Fitting a small helical binder to a peptidoglycan-associated protein

How can a small helical protein hold a surface that mixes aromatic rings, charged side chains and exposed loop backbone? The rings invite nonpolar cover, while the polar groups need partners to replace the water they lose. That was the problem posed by this site on a peptidoglycan-associated protein from a Deltaproteobacteria bacterium.

The target sequence was: MKRVGIARWAVLAAGMLVFAQVGCQSKGTSKSDSSSQTGSEFDQGAADSAGSGSRKPVSLETVYFAFNRYDISADAGSKLKENADAIREHADWGTVVVEGNTDERGSEEYNLALGERRANATKRYLVDLGVPASRLRTVSFGETRPAVAGHDESAWRYNRRCDFKTDT

The 66-residue starting binder was: SEKLLQFIMQYIQFKIQERIMTREIMEFMNNGLDDVEEFEELLEEYEEFQDFFQKFKKEFKEFLNQ

Folding the sequences together gives this model.
Amino acid sequence: MKRVGIARWAVLAAGMLVFAQVGCQSKGTSKSDSSSQTGSEFDQGAADSAGSGSRKPVSLETVYFAFNRYDISADAGSKLKENADAIREHADWGTVVVEGNTDERGSEEYNLALGERRANATKRYLVDLGVPASRLRTVSFGETRPAVAGHDESAWRYNRRCDFKTDT
Amino acid sequence: SEKLLQFIMQYIQFKIQERIMTREIMEFMNNGLDDVEEFEELLEEYEEFQDFFQKFKKEFKEFLNQ
Repeated sequence: MKRVGIARWAVLAAGMLVFAQVGCQSKGTSKSDSSSQTGSEFDQGAADSAGSGSRKPVSLETVYFAFNRYDISADAGSKLKENADAIREHADWGTVVVEGNTDERGSEEYNLALGERRANATKRYLVDLGVPASRLRTVSFGETRPAVAGHDESAWRYNRRCDFKTDT
Repeated sequence: SEKLLQFIMQYIQFKIQERIMTREIMEFMNNGLDDVEEFEELLEEYEEFQDFFQKFKKEFKEFLNQ
């Protein structure tokens, strides 16, 4: 059952001004913000090499999230399978830091908490894939480390993410 | 200027509501989820709220640019 936000924030509407038409149409359907878009939008993923010698996956893949969400999508899960393999093959990386990030909407406090939830969900997923928990650490930056500057979905969809850093 | 004041007051009301909603979401996240369905409904309401707020911000910016 879906309401246009009538219940909880309708108090705001009661105090709102003459622009009343703003209050009722929320579905600009911009929700088709192409969250599935992130599947094709990887930062080009590490270019895996055919050679096996000294080259390993050159980077860990960033995973992306829908607004207000910290659950792992199918796309993110596929990337995390690749990341898990790379982490297990690279003991020399030591601890891998999972960095949780958000877009700018919301308070700083909220976005720190959301980023932490994203990093923890990502870590848990990697542990379930066989990465030892001792190899993973989480941190949240909330909204303070945008990957793309901007004030609409063209930027926000890239900022709702977990990045990975290696200790090497 | 009276119109500008109305935009400013409305912006403040949106910011107050935003803080209220995100604080409530954090309470659910911090205290464990007794009712997952209620938490999901809150998240959906917040998303709808943000859609309205972003549309308002766009209108406010357009007013300022005239």

All structures and binding effects here were model predictions, and experiments might show otherwise.

In the starting model, the binder's first helix laid Thr22, Ile25 and Met26 against target Tyr110. Its second helix set Tyr46, Glu47 and Gln50 against target Phe67. Both also met the target's N-terminal stretch around Trp9. Each variant was compared with the reference, the best design up to that point, and a predicted improvement replaced it.

The first variant combined I25W, L43D, E44Y and F52Y, and predicted affinity declined steeply. Binder Ile25 had rested on target Tyr110, Leu43 on Asn68, and Phe52 on Trp9 and residues 24 to 26, while Glu44 only grazed Lys2. The variant could not be placed reliably. Crowding by tryptophan or the new charge at 43 might have mattered, but the replacements could not be judged separately.

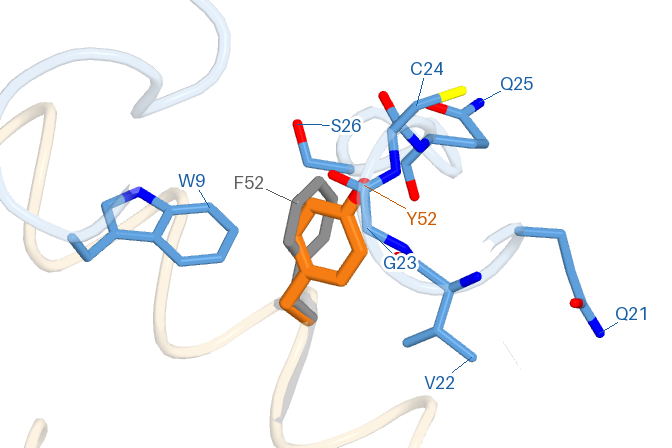
F52Y, laid onto the earlier pose near target Trp9, Cys24, Gln25 and Ser26, with the old side chain gray, the new one orange and target residues blue. The close-ups each come from a single predicted structure, whose polar contacts are dashed; the text counts only contacts that most of the models share.

E45I was computed to bind far worse than the reference. Binder Glu45, in the second helix, had lain against target Arg8, and with isoleucine no trustworthy pose emerged. A branched, nonpolar side chain may have suited that arginine's surroundings less well than a flexible, polar one.

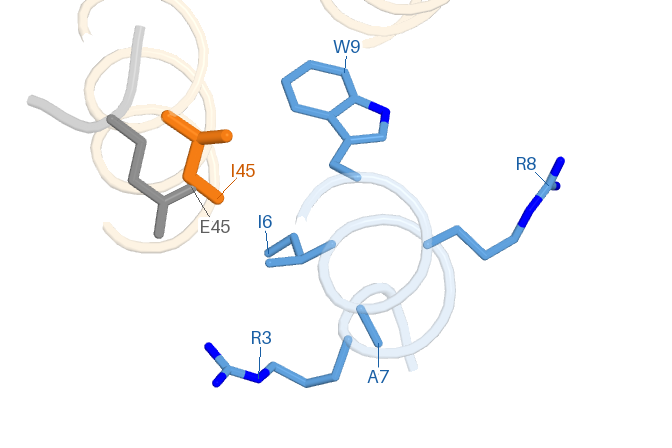
E45I beside target Ile6, Arg8 and Trp9.

D51N was predicted to reduce affinity. Binder Asp51 had no lasting contact, whereas asparagine formed a hydrogen bond to target Arg105. However, the binder shifted and its Met29 left target Ala113, so the local gain may have been paid for elsewhere.

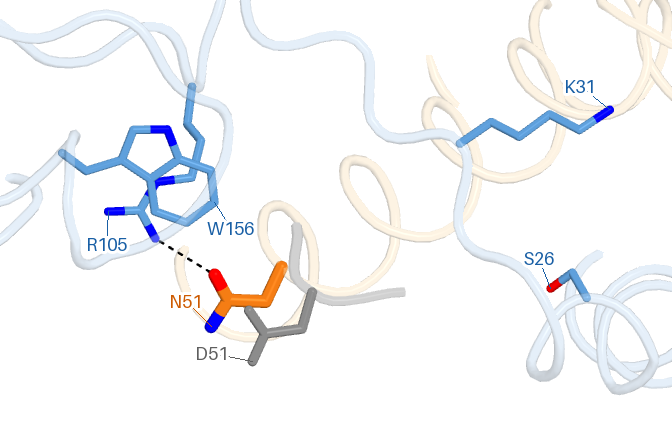
D51N near target Arg105 and Trp156.

Q50D, in the second helix, favored binding in the model. Binder Gln50 had leaned on target Phe67 and Arg105; aspartate kept the former and made a salt bridge with the latter. Binder Met29 gained target Tyr110, while Leu43 lost Asn68 and Gln54 lost Arg105. The charge pairing plausibly helped in this pose, and the variant became the reference.

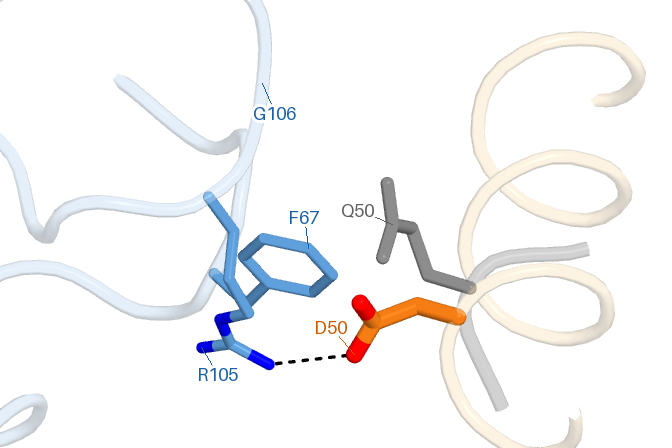
Q50D with target Phe67, Arg105 and Gly106.

As for Q13L, T22K, E40D and Q54H, the binder was expected to bind far worse. Its Gln13 had touched target Met16, Thr22 had met Tyr110, Glu40 had paired with Arg69, and Gln54 had rested on Trp156. No dependable pose remained. The shorter aspartate might have struggled to reach Arg69, though any of the replacements could have contributed.

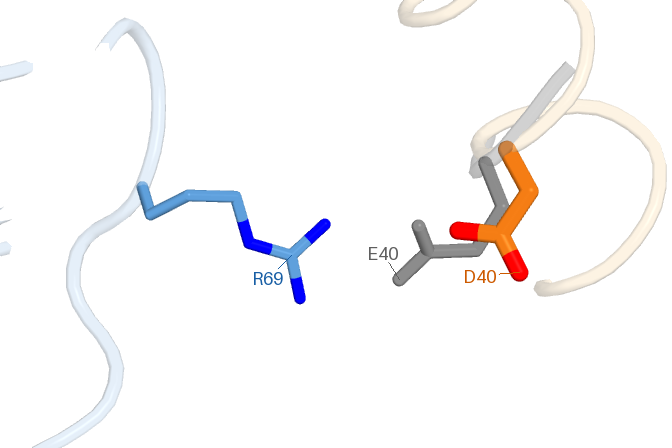
E40D, laid onto the earlier pose beside target Arg69.

Together, M21R, E40A, E41S and F49W badly hurt predicted binding. Binder Met21 and Phe49 had both lain against target Trp9, while Glu41 had no regular partner. Alanine at 40 removed the charge that had paired with target Arg69. With the resulting pose uncertain, the cause stayed unresolved.

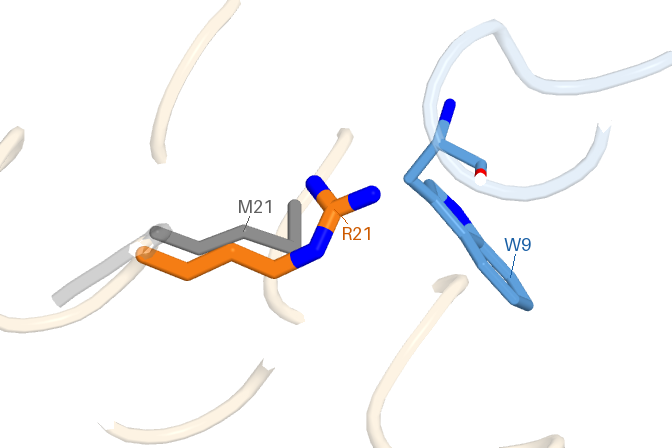
M21R, laid onto the earlier pose beside target Trp9.

F56Q brought a large decline in predicted affinity. Binder Phe56, in the second helix, had packed against target Phe19, and the glutamine variant found no convincing placement. Trading a ring for a polar amide presumably weakened that nonpolar contact, or the packing of the binder itself.

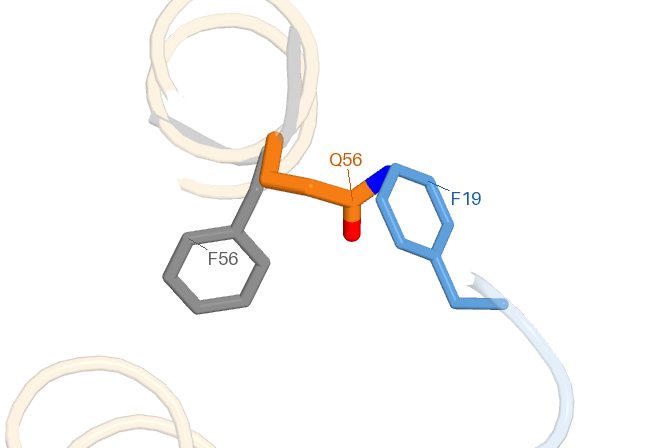
F56Q, laid onto the earlier pose beside target Phe19.

K55N also came out far worse than the reference in the calculation, with no reliable pose. Binder Lys55 had only brushed target Gln25 and Thr29, so its contacts did not explain the loss. Asparagine is less comfortable in a helix than lysine, which was one possible reason.

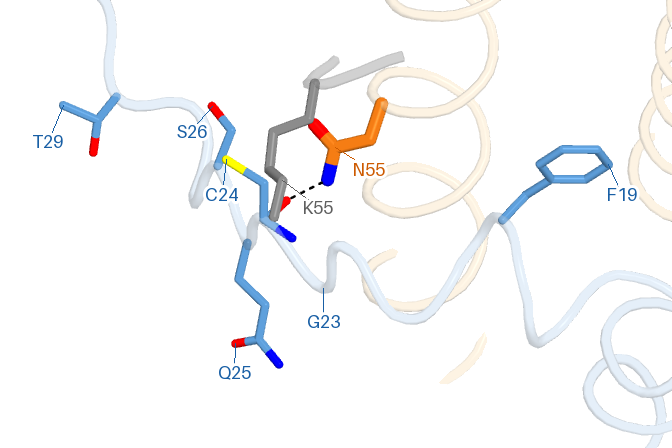
K55N near target Gln25, Ser26 and Thr29.

The combination of T22E, D34E, E45Q and F52Q was predicted to enhance affinity. Binder Thr22 had simply touched target Tyr110. Glutamate kept that contact, reached Gly106, and hydrogen-bonded to Ser107, including its backbone. In the binder's connecting loop, Asp34 had lacked a stable partner, but the longer Glu34 made a hydrogen bond to target Tyr70 and a salt bridge with Arg117.

Meanwhile, binder Gln45 remained marginal, and Gln52 gave up phenylalanine's contact with target Trp9. The pose moved, bringing binder Tyr46 onto target Tyr110 and parting Gln13 from Met16, Gln17 from Trp9, and Glu18 from Gly106. The new glutamates offered an attractive explanation, though neither was introduced alone. All four replacements passed into the new reference.

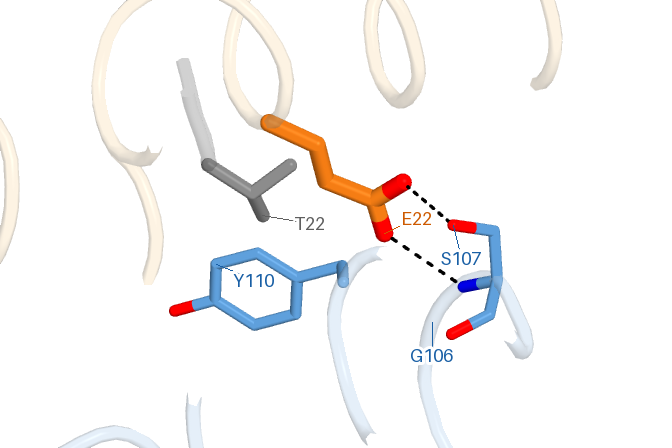
T22E with target Gly106, Ser107 and Tyr110.

R19I, E38Q, F39W and D50W together had a neutral influence on modelled binding. Isoleucine lost binder Arg19's bonds to target Ser107 and Glu109. Position 38 stayed peripheral, and Trp39 met target Tyr70 as phenylalanine had. Binder Trp50 covered target Phe67, Arg105 and Gly106, without the salt bridge. As the pose shifted, binder Glu18 gained a hydrogen bond to the Ser107 backbone and Glu34 lost its salt bridge. Gains and losses may have cancelled, and the reference stood.

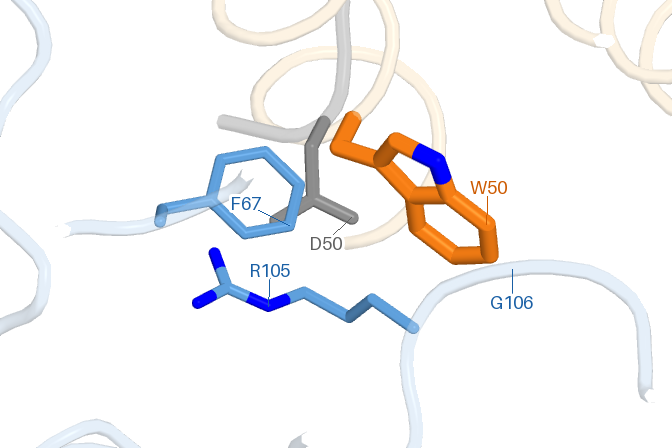
D50W with target Phe67, Arg105 and Gly106.

As for Q52I, the binder was predicted to bind about as well as before. Gln52 had no persistent partner, while isoleucine reached target Leu17, and a shift brought binder Gln17 and Phe49 onto target Trp9. These added contacts brought no evident advantage, so glutamine stayed.

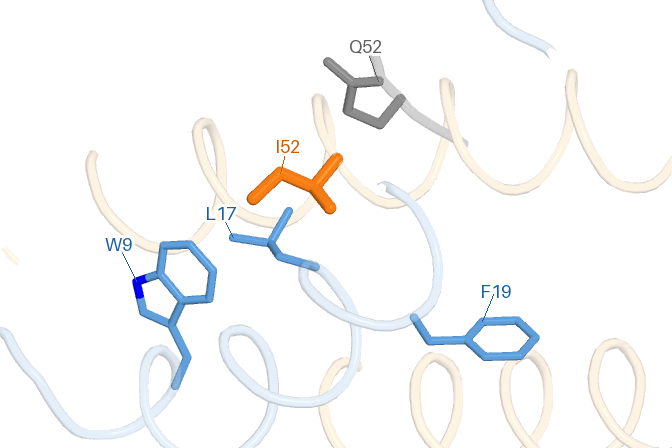
Q52I near target Trp9, Leu17 and Phe19.

F49P severely hurt predicted binding and left the pose undetermined. Binder Phe49 had no steady target contact in this reference, but it sat within the second helix. Proline lacks the backbone NH that a helix needs, so it probably distorted the segment facing target Phe67.

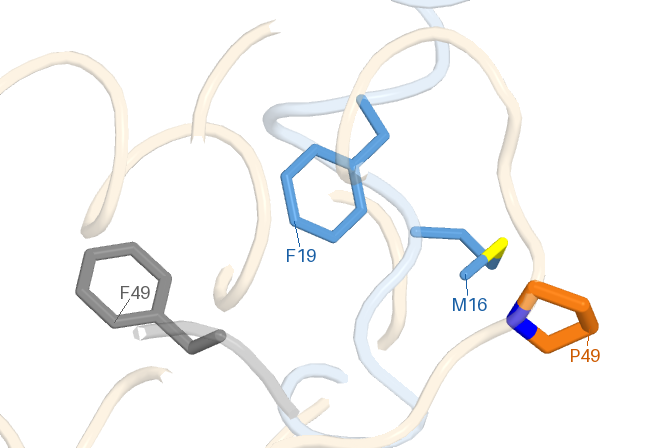
F49P, laid onto the earlier pose near target Met16 and Phe19.

Q54D produced a decline in computed affinity. Binder Gln54 had lain against target Trp156, whereas aspartate scarcely reached it and the pose moved. A longer, neutral side chain seemed better suited to that ring than a short, strongly hydrated carboxylate.

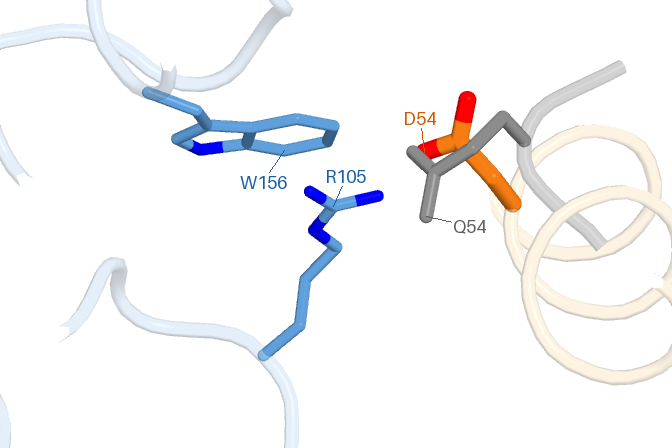
Q54D near target Arg105 and Trp156.

E22F was modelled as far worse than the reference, with no credible pose. Binder Glu22 had fitted against target Gly106 and Tyr110 while hydrogen-bonding to Ser107. Phenylalanine could not make those bonds, and its ring may have crowded the loop. A neighbouring tyrosine was evidently not enough to make an aromatic replacement suitable.

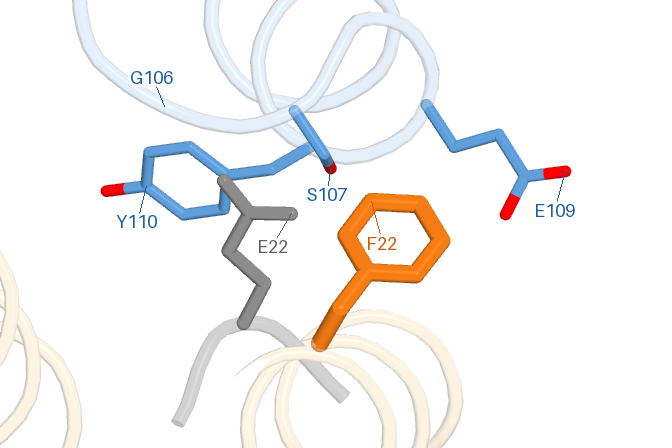
E22F with target Gly106, Ser107, Glu109 and Tyr110.

M26R was predicted to reduce affinity sharply. Binder Met26 had nestled against Glu109, Tyr110 and Ala113 on a target helix. Arginine might have seemed a partner for Glu109, yet the variant could not be placed with confidence. A large, charged group was probably costly where methionine had supplied flexible, nonpolar packing.

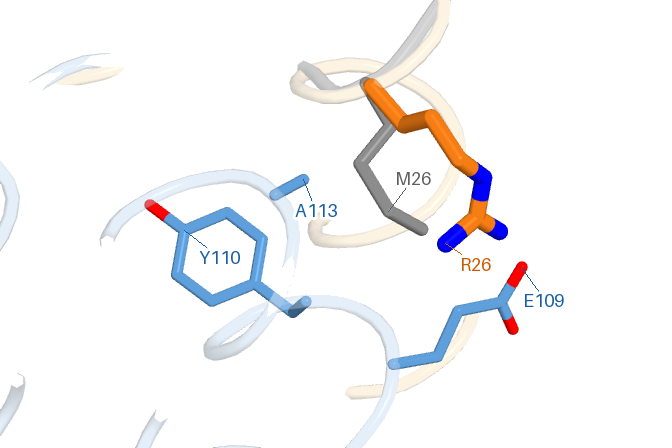
M26R, laid onto the earlier pose beside target Glu109, Tyr110 and Ala113.

I20L, N30H, L33D and E59Y were jointly neutral for predicted binding. Binder position 20 traded a glancing contact with target Trp9 for packing on Ile6, and position 30 still only grazed Arg117. Previously unengaged, position 33 now met target Met1, while Tyr59 touched Gly23 and Cys24 and hydrogen-bonded to the Gly23 backbone. The shifted pose also put binder Gln17 on target Val11 and Phe56 on Phe19. Further contact with the N-terminal stretch apparently added little, and the reference was kept.

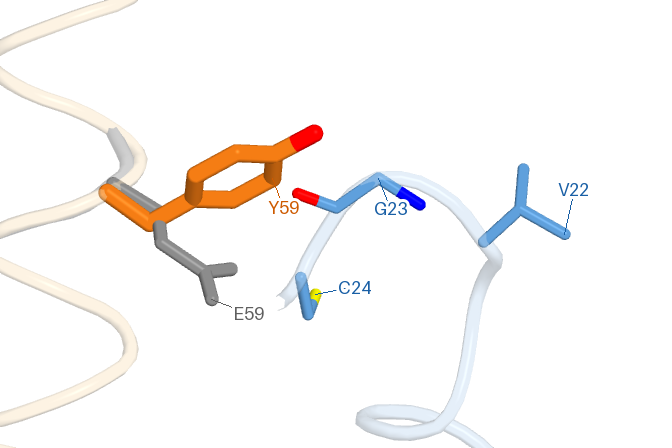
E59Y near target Val22, Gly23 and Cys24, with the old binder laid onto the new pose.

As for D50Q, the binder ended up binding better in the prediction. The restored glutamine kept target Phe67 but gave up the salt bridge to Arg105. The pose shifted: binder Glu18 regained target Gly106, Glu22 left it, and Phe39 left Tyr70. These contacts did not readily explain the gain. Since aspartate had been favored before positions 22, 34, 45 and 52 changed, the preference at 50 appeared to depend on the rest of the binder. This variant became the reference.

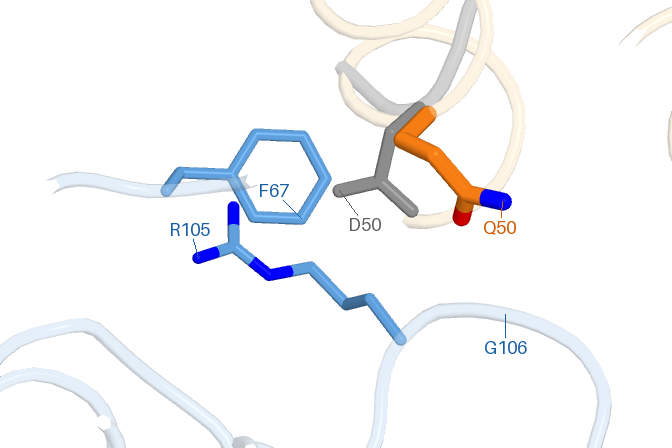
D50Q with target Phe67, Arg105 and Gly106, with the old binder laid onto the new pose.

That design was the best overall, with a confidently modelled interface and far better predicted binding than the start. It carried T22E, D34E, E45Q and F52Q.

Its sequence was: SEKLLQFIMQYIQFKIQERIMEREIMEFMNNGLEDVEEFEELLEQYEEFQDQFQKFKKEFKEFLNQ

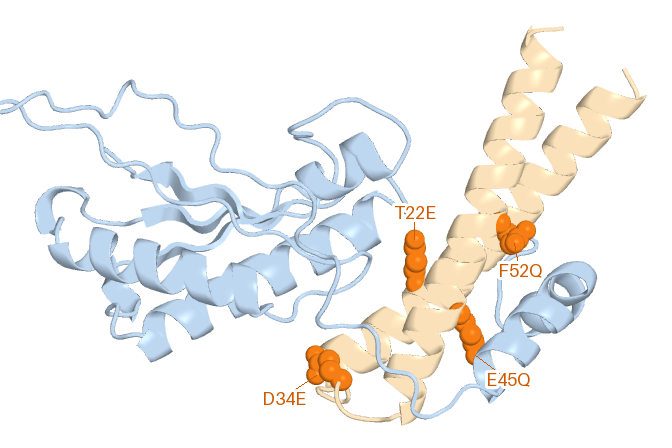
The whole final complex, with the target pale blue, the binder pale orange and side chains that differ from the start as orange spheres.

What, then, did this target want? The predictions favored a nonpolar and aromatic centre, with binder Ile25, Met26 and Tyr46 on target Tyr110, and Tyr46, Glu47 and Gln50 on Phe67. Around it, they favored glutamates long enough to reach polar partners: binder Glu22 to target Ser107, Glu34 to Tyr70 and Arg117, and Glu40 to Arg69. Binder Met29 also held target Arg117, Phe49 met Met16, and the neutral Gln54 lay against Arg105 and Trp156. The evidence for binder positions 25, 34 and 40 came only from contacts and combined replacements.

The predictions argued against an aromatic ring at binder position 22, a positive charge at 26, proline at 49 and a short acid at 54. In the earlier designs, they also disfavored isoleucine at 45, asparagine at 51 or 55, and glutamine at 56. Extra contacts with the target's N-terminal stretch brought no clear predicted benefit, and a salt bridge from position 50 was favored in one setting but not in another.